# Reshaping a nanobody against PurS

Our target is PurS, a subunit of phosphoribosylformylglycinamidine synthase from Thermoprotei.

Target sequence: MLYRVELIITNKEGVRDPEGETIQRYVVSRFSDKIIETRAGKYLVFRVNSSSQQEATELVKKLADEMRLYNPIVHKIEIRANRIEDSSN

Starting nanobody, numbered sequentially along the chain: EVQLQESGGGLVQAGGSLRLSCAASGSIASIDLVGWYRQAPGKQREVVAVILSSGTTDYVDSVKGRFTISRDNAKNTVYLQMNSLKPEDTAVYYCNVQYFTGGGRDEWGKGTLVTVSS

Backbone model:
Amino acid sequence: MLYRVELIITNKEGVRDPEGETIQRYVVSRFSDKIIETRAGKYLVFRVNSSSQQEATELVKKLADEMRLYNPIVHKIEIRANRIEDSSN
Amino acid sequence: EVQLQESGGGLVQAGGSLRLSCAASGSIASIDLVGWYRQAPGKQREVVAVILSSGTTDYVDSVKGRFTISRDNAKNTVYLQMNSLKPEDTAVYYCNVQYFTGGGRDEWGKGTLVTVSS
Repeated sequence: MLYRVELIITNKEGVRDPEGETIQRYVVSRFSDKIIETRAGKYLVFRVNSSSQQEATELVKKLADEMRLYNPIVHKIEIRANRIEDSSN
Repeated sequence: EVQLQESGGGLVQAGGSLRLSCAASGSIASIDLVGWYRQAPGKQREVVAVILSSGTTDYVDSVKGRFTISRDNAKNTVYLQMNSLKPEDTAVYYCNVQYFTGGGRDEWGKGTLVTVSS
């Protein structure tokens, strides 16, 4: 079965996010003062052959941890997994 | 949902040691990341140490070699062994658990005060 697994990497609360700060300061604030904060991160999408959603999620978690796609001291991550379904149309 | 209770804080002389505990109301074996954070007066809360579900640990540079995070899944408890304490380690220490799935939610303990006197 094929799974789409998303890995979202952002800075922890309280950790400075220079990219988000720059976008807020020079782009977003010039558009509207109602958008009071911008945060930036990395977004990775994997196509994973797996027997289950849980197995696909665990594989990407191991990848991120072992291959150091993030630093757990300064980053937080979110993982979302969905089965890729064939259209009957 | 897991509820967290820290304990083991107190007053200690510089160079001394303390062991903090974070007791969870449920199993910690499936939690993706457990961390200790601290907040000194007038400062932002900062990460101190983390332990992943794999057992991998990491530390902020200022505590490397002095602090050790560990866990006991049978007791649903996470520990922070703090050695060679310094006055700059004075803070309220919080434990935090994180889930990477389900929207990336986390849960915080209420904190335990550590005061290191010179």

Every structure and every change in binding that follows is a computer prediction, with no laboratory measurement behind it.

## Round 1: Phe100 to Met, Gly102 to Ser

We begin in the binder's CDR3. Phe100 rests against the target's helical Lys61 and strand residues Ile77 and Ile79, with a backbone hydrogen bond to Ile79. Gly102 has no lasting contact.

Replacing both is predicted to be harmful, so the starting design remains our baseline. Methionine keeps the backbone bond but no longer packs against Ile79, while serine stays clear of the target. We may suspect the missing ring, although this pair cannot separate the causes.

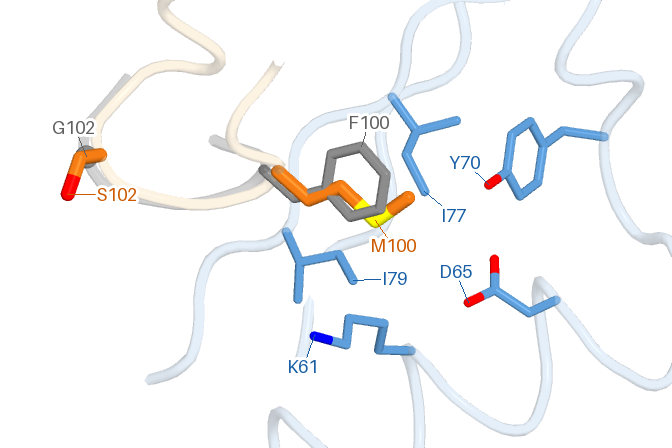
Phe100 to Met and Gly102 to Ser, with old side chains gray, new ones orange, and target residues, including Lys61, Ile77 and Ile79, blue. These views use one predicted model apiece and draw its polar contacts as dashes; the text goes by what most predictions agree on, which may be fewer bonds.

## Round 2: Asp32 to Tyr

Over in CDR1, Asp32 forms a salt bridge with the target's Lys61. Tyrosine here is expected to hurt.

It lies against the target's Lys61, Tyr70 and Ile77 and hydrogen-bonds to Tyr70, but the salt bridge goes, and the binder's Phe100 slips off Ile77. Extra surface apparently does not repay those losses.

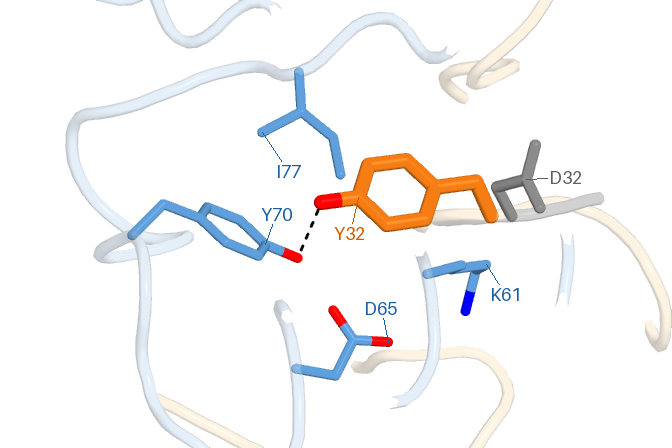
Asp32 to Tyr, with target Lys61, Asp65, Tyr70 and Ile77.

## Round 3: Leu33 to Glu, Gly102 to Ser

Next door, Leu33 only grazes the target's Pro72, and its substitution comes with another at the unengaged Gly102. The result is a predicted gain, and both enter the baseline.

Glu33 forms a salt bridge with the target's loop residue Lys12, which gives up its hydrogen bond to the binder's Tyr37. The binder's Arg45 also pairs with target Glu13, and its Leu52 settles against Pro72. Complementary charges are the likely explanation, since Ser102 makes no steady contact, but neither substitution is tested alone.

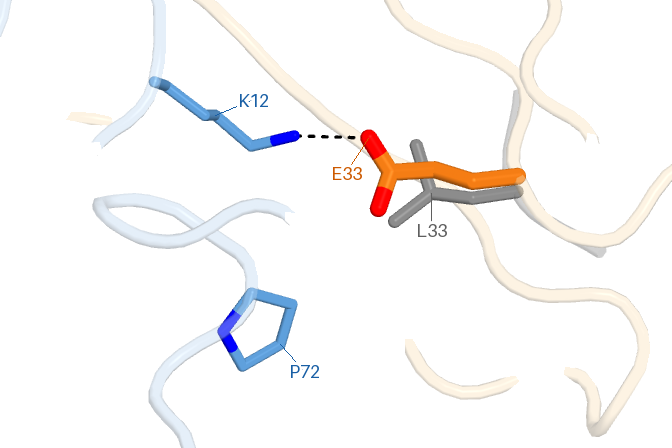
Leu33 to Glu, with target Lys12 and Pro72.

## Round 4: Phe100 to Met

Now methionine comes by itself, replacing the ring that sits against the target's Lys61, Ile77 and Ile79. It is predicted to be deleterious.

Again the packing on Ile79 disappears, and in CDR2 the binder's Ser54 and Thr56 lose the hydrogen bonds they make to target Asp65 in the baseline. A flexible chain seems to fill this site less well than a flat ring.

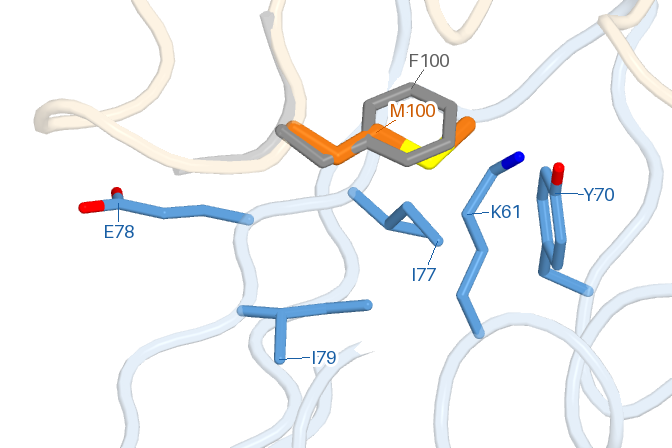
Phe100 to Met, with target residues including Lys61, Ile77 and Ile79.

## Round 5: Ser54 to Pro

Let us look at that Ser54, hydrogen-bonded to Asp65 on the target's helix. Proline brings a predicted loss.

It hardly reaches Asp65, and the binder's Thr56 loses its bond there too, although Ser53 finds one to target Lys61. Proline cannot donate a hydrogen bond and restricts the backbone, and either could explain the result.

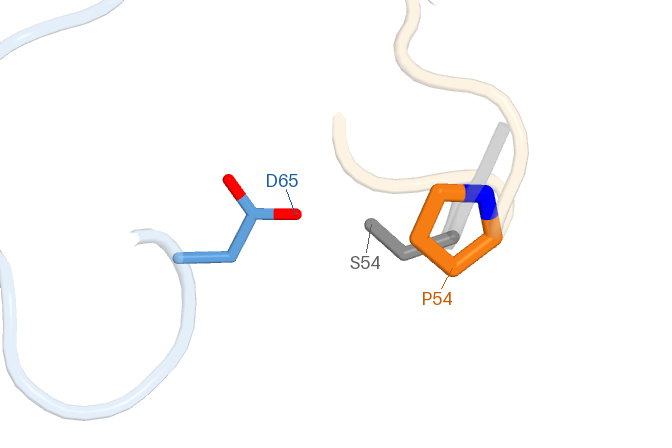
Ser54 to Pro, with target Asp65.

## Round 6: Gly103 to Lys

Gly103, in CDR3, brushes the target's Glu78. Lysine is predicted to be neutral, and the baseline stands.

The new side chain only brushes Glu78 as well. Opposite charges can be neighbors without forming a salt bridge, perhaps because water satisfies them equally well.

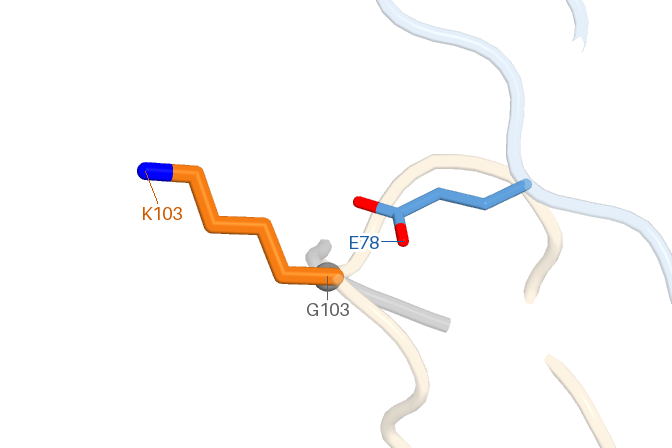
Gly103 to Lys, with target Glu78.

## Round 7: Val50 to Gly, Gly104 to Met

Val50, in CDR2, nestles against Pro72 and Ile73 in a target loop, while CDR3's Gly104 lies just within reach of target Glu78. Changing both is expected to hurt badly.

The nanobody can no longer be placed reliably, so we have no new contacts to read. Glycine may leave a hydrophobic gap, or methionine may crowd the target's strand.

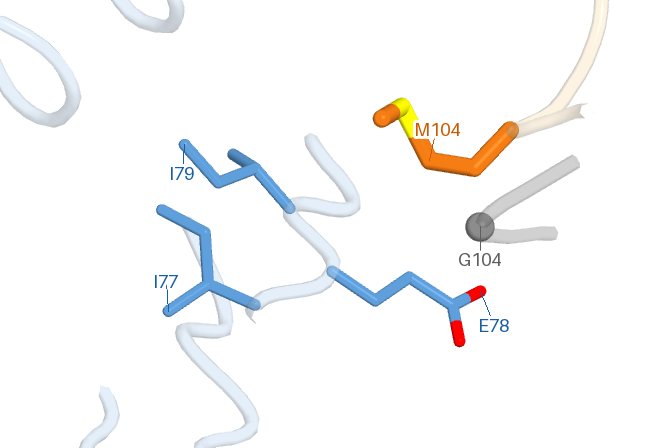
Gly104 to Met, with the variant superimposed on the baseline's pose beside target Ile77, Glu78 and Ile79.

## Round 8: Tyr99 to Asn

Here is a CDR3 residue, Tyr99, with no stable hold on the target. Asparagine is predicted to be beneficial, and we carry it forward.

Asn99 makes no steady contact either, but its neighbor Gln98 now leans on the target's Lys76 and hydrogen-bonds to the backbone of Ile77. The binder's Asp32 also packs against Lys61. The effect looks indirect: a smaller side chain may let CDR3 settle along the strand.

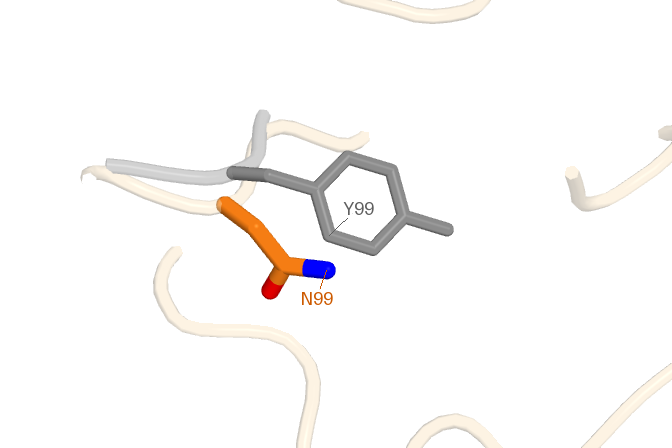
Tyr99 to Asn, with no target residue near enough to draw.

## Round 9: Phe100 to Leu

We return to Phe100 and its seat against the target's Lys61, Ile77 and Ile79. Leucine is predicted to be very harmful.

It packs against those same residues, but the backbone bond to Ile79 is gone. The binder also loses its hydrogen bonds to Asp65 and the packing of Gln98 on Lys76. Greasiness alone seems insufficient, and the side chain's shape may help position the backbone.

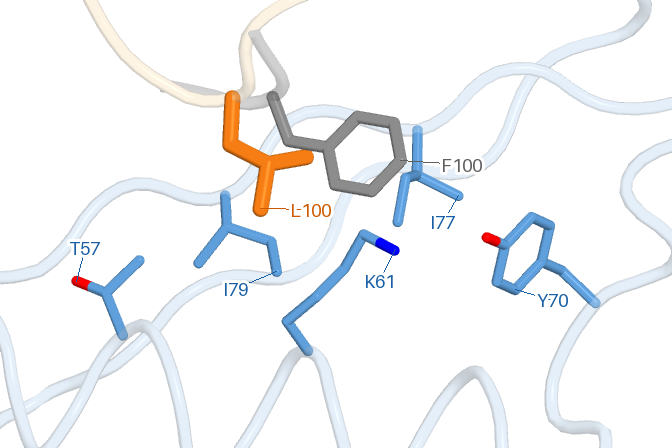
Phe100 to Leu, with target residues including Lys61, Ile77 and Ile79.

## Round 10: Val50 to Trp, Tyr59 to His

Both positions are in CDR2, where Val50 presses on the target's Pro72 and Ile73 and Tyr59 skims Ile73. We get a large predicted loss.

No dependable binding arrangement emerges. Tryptophan may be too bulky for valine's space, though histidine could share the blame.

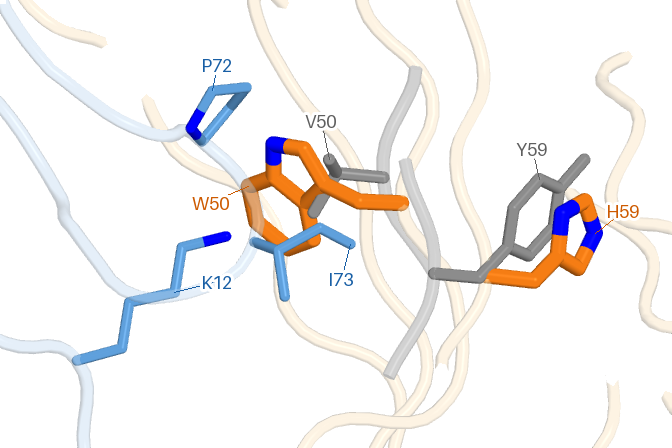
Val50 to Trp and Tyr59 to His, with target Lys12, Pro72 and Ile73.

## Round 11: Asp58 to Ser, Phe100 to Trp

CDR2's Asp58 lies against the target's Ile73, and Phe100 against Lys61, Ile77 and Ile79. Together, these substitutions are predicted to be deleterious.

Serine still touches Ile73, and tryptophan keeps phenylalanine's contacts while adding target Tyr70. However, the binder's Val50 leaves Ile73, Leu52 leaves Pro72, and Gln98 loses its bond to Ile77. Either substitution could be shifting the nanobody.

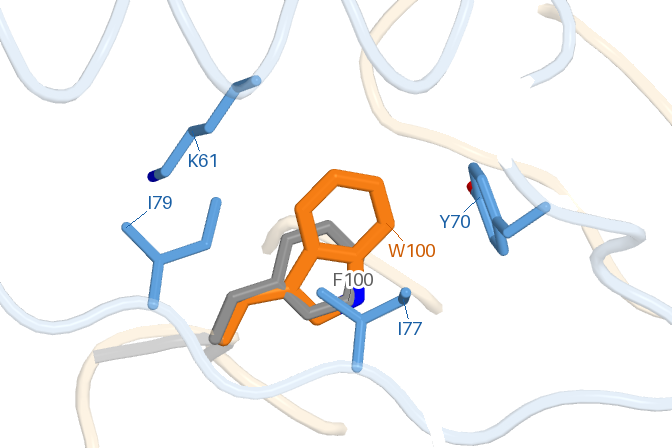
Phe100 to Trp, with target Lys61, Tyr70, Ile77 and Ile79.

## Round 12: Asp32 to Pro, Gly103 to Asp

Recall that Asp32 packs and pairs with the target's Lys61, while Gly103 just meets Glu78. This combination is predicted to be strongly deleterious.

Pro32 scarcely touches Lys61, Asp103 has no lasting contact, and the binder's bonds to Asp65 vanish. The lost salt bridge echoes round 2, but placing an acid near Glu78 might also contribute.

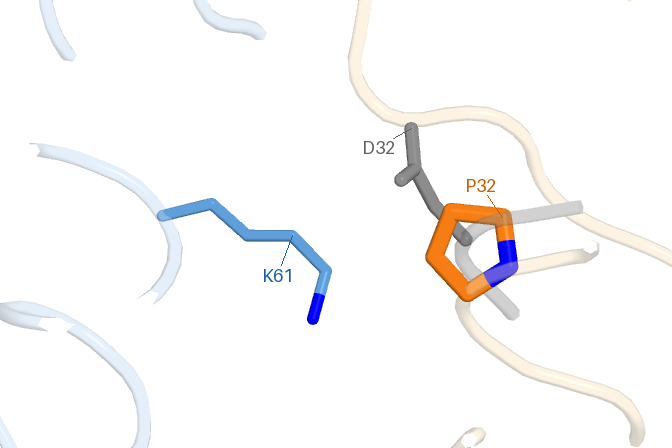
Asp32 to Pro, with target Lys61.

## Round 13: Phe100 to Trp

This time tryptophan is the sole substitution, taking over the packing against the target's Lys61, Ile77 and Ile79. It is expected to hurt.

It keeps the backbone bond and reaches target Tyr70, yet the binder's Leu52 again comes off Pro72. The larger ring plausibly nudges CDR2 out of place, so Ser58 is not needed to explain a loss in round 11.

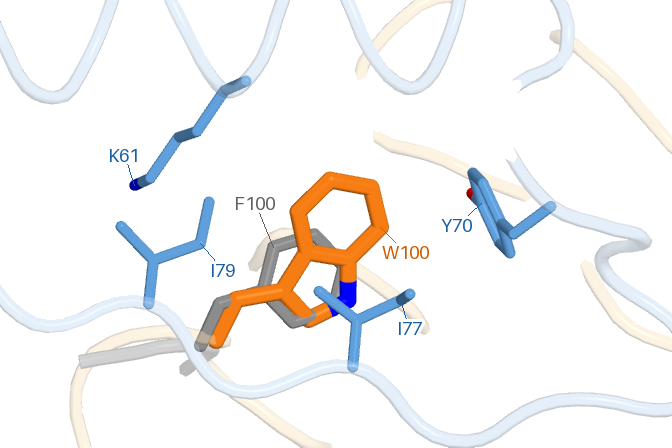
Phe100 to Trp, with target Lys61, Tyr70, Ile77 and Ile79.

## Round 14: Phe100 to Val

What about a much smaller side chain against the target's Lys61, Ile77 and Ile79? Valine gives a predicted loss.

The local packing and backbone bond survive, but the binder's Ser54 and Thr56 stop bonding to Asp65, and Gln98 lifts off Lys76. Once more, the size of this residue appears to influence how the other loops sit.

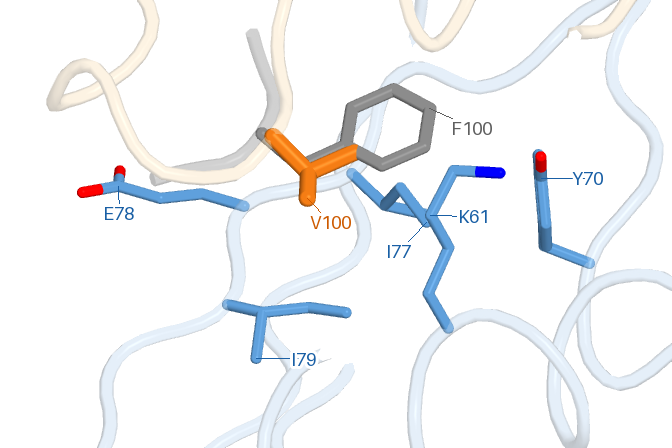
Phe100 to Val, with target residues including Lys61, Ile77 and Ile79.

## Round 15: Phe100 to Asp

Now an acid replaces the ring beside the target's Lys61, Ile77 and Ile79. A large loss is predicted.

Asp100 forms a salt bridge with Lys61, but the binder's Asp32 loses its own. Packing on Ile79 goes, as do the bonds to Asp65. The acids probably compete for the lysine, and a charge is a poor neighbor for isoleucines.

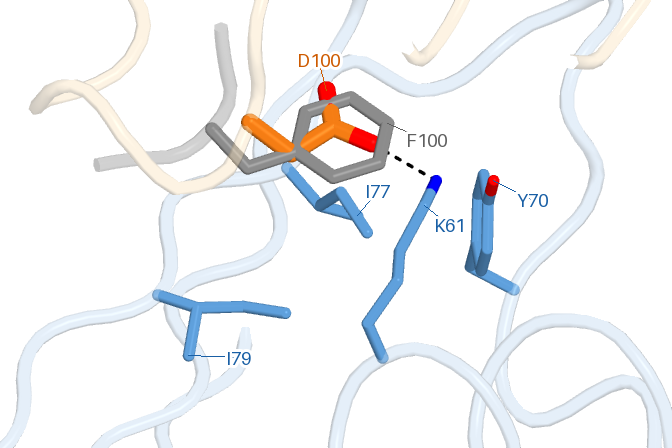
Phe100 to Asp, with target Lys61, Tyr70, Ile77 and Ile79.

## Round 16: Thr101 to Asp

One step along CDR3, Thr101 makes only glancing contact with the target's Thr57 and Ile79. Aspartate is predicted to be harmless, with no advantage, so we keep threonine.

Its contacts are just as faint, suggesting that this position is exposed enough to tolerate a charge.

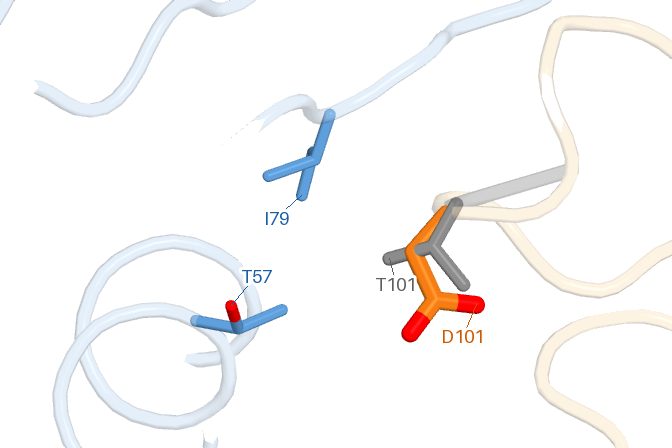
Thr101 to Asp, with target Thr57 and Ile79.

## What the predictions favor

The best design carries Leu33 to Glu, Tyr99 to Asn and Gly102 to Ser. Together they give a large predicted gain over the start, with moderate confidence in the modelled interface.

Final nanobody: EVQLQESGGGLVQAGGSLRLSCAASGSIASIDEVGWYRQAPGKQREVVAVILSSGTTDYVDSVKGRFTISRDNAKNTVYLQMNSLKPEDTAVYYCNVQNFTSGGRDEWGKGTLVTVSS

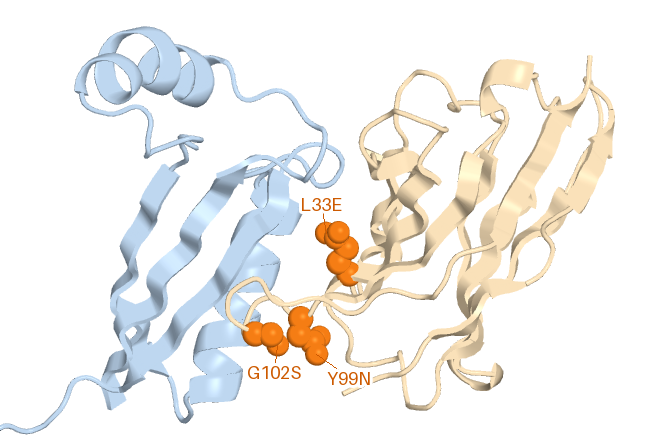
The final complex, with the target pale blue, the binder pale orange, and side chains that differ from the start as orange spheres.

So what does PurS want? Where its Lys61, Ile77 and Ile79 meet, the predictions favor phenylalanine at binder position 100, with its backbone bonded to Ile79. The smaller, larger, more flexible and charged replacements all fare worse. Asparagine is preferred to tyrosine at 99, apparently helping the binder's Gln98 engage the same strand.

The target's charges call for matched partners: binder Asp32 for Lys61, Glu33 for Lys12, Arg45 for Glu13, and the hydroxyls of Ser54 and Thr56 for Asp65. Its Pro72 and Ile73 are covered by the binder's Val47, Val50, Leu52 and Asp58. A modest hydrophobic side chain looks safest at 50, though that evidence comes only from paired substitutions.

Expect little from Asp101 or Lys103 at the binder's fringe. The predictions argue against proline at 54, against giving up the acid at 32, and against any added contact that unseats the ones already there.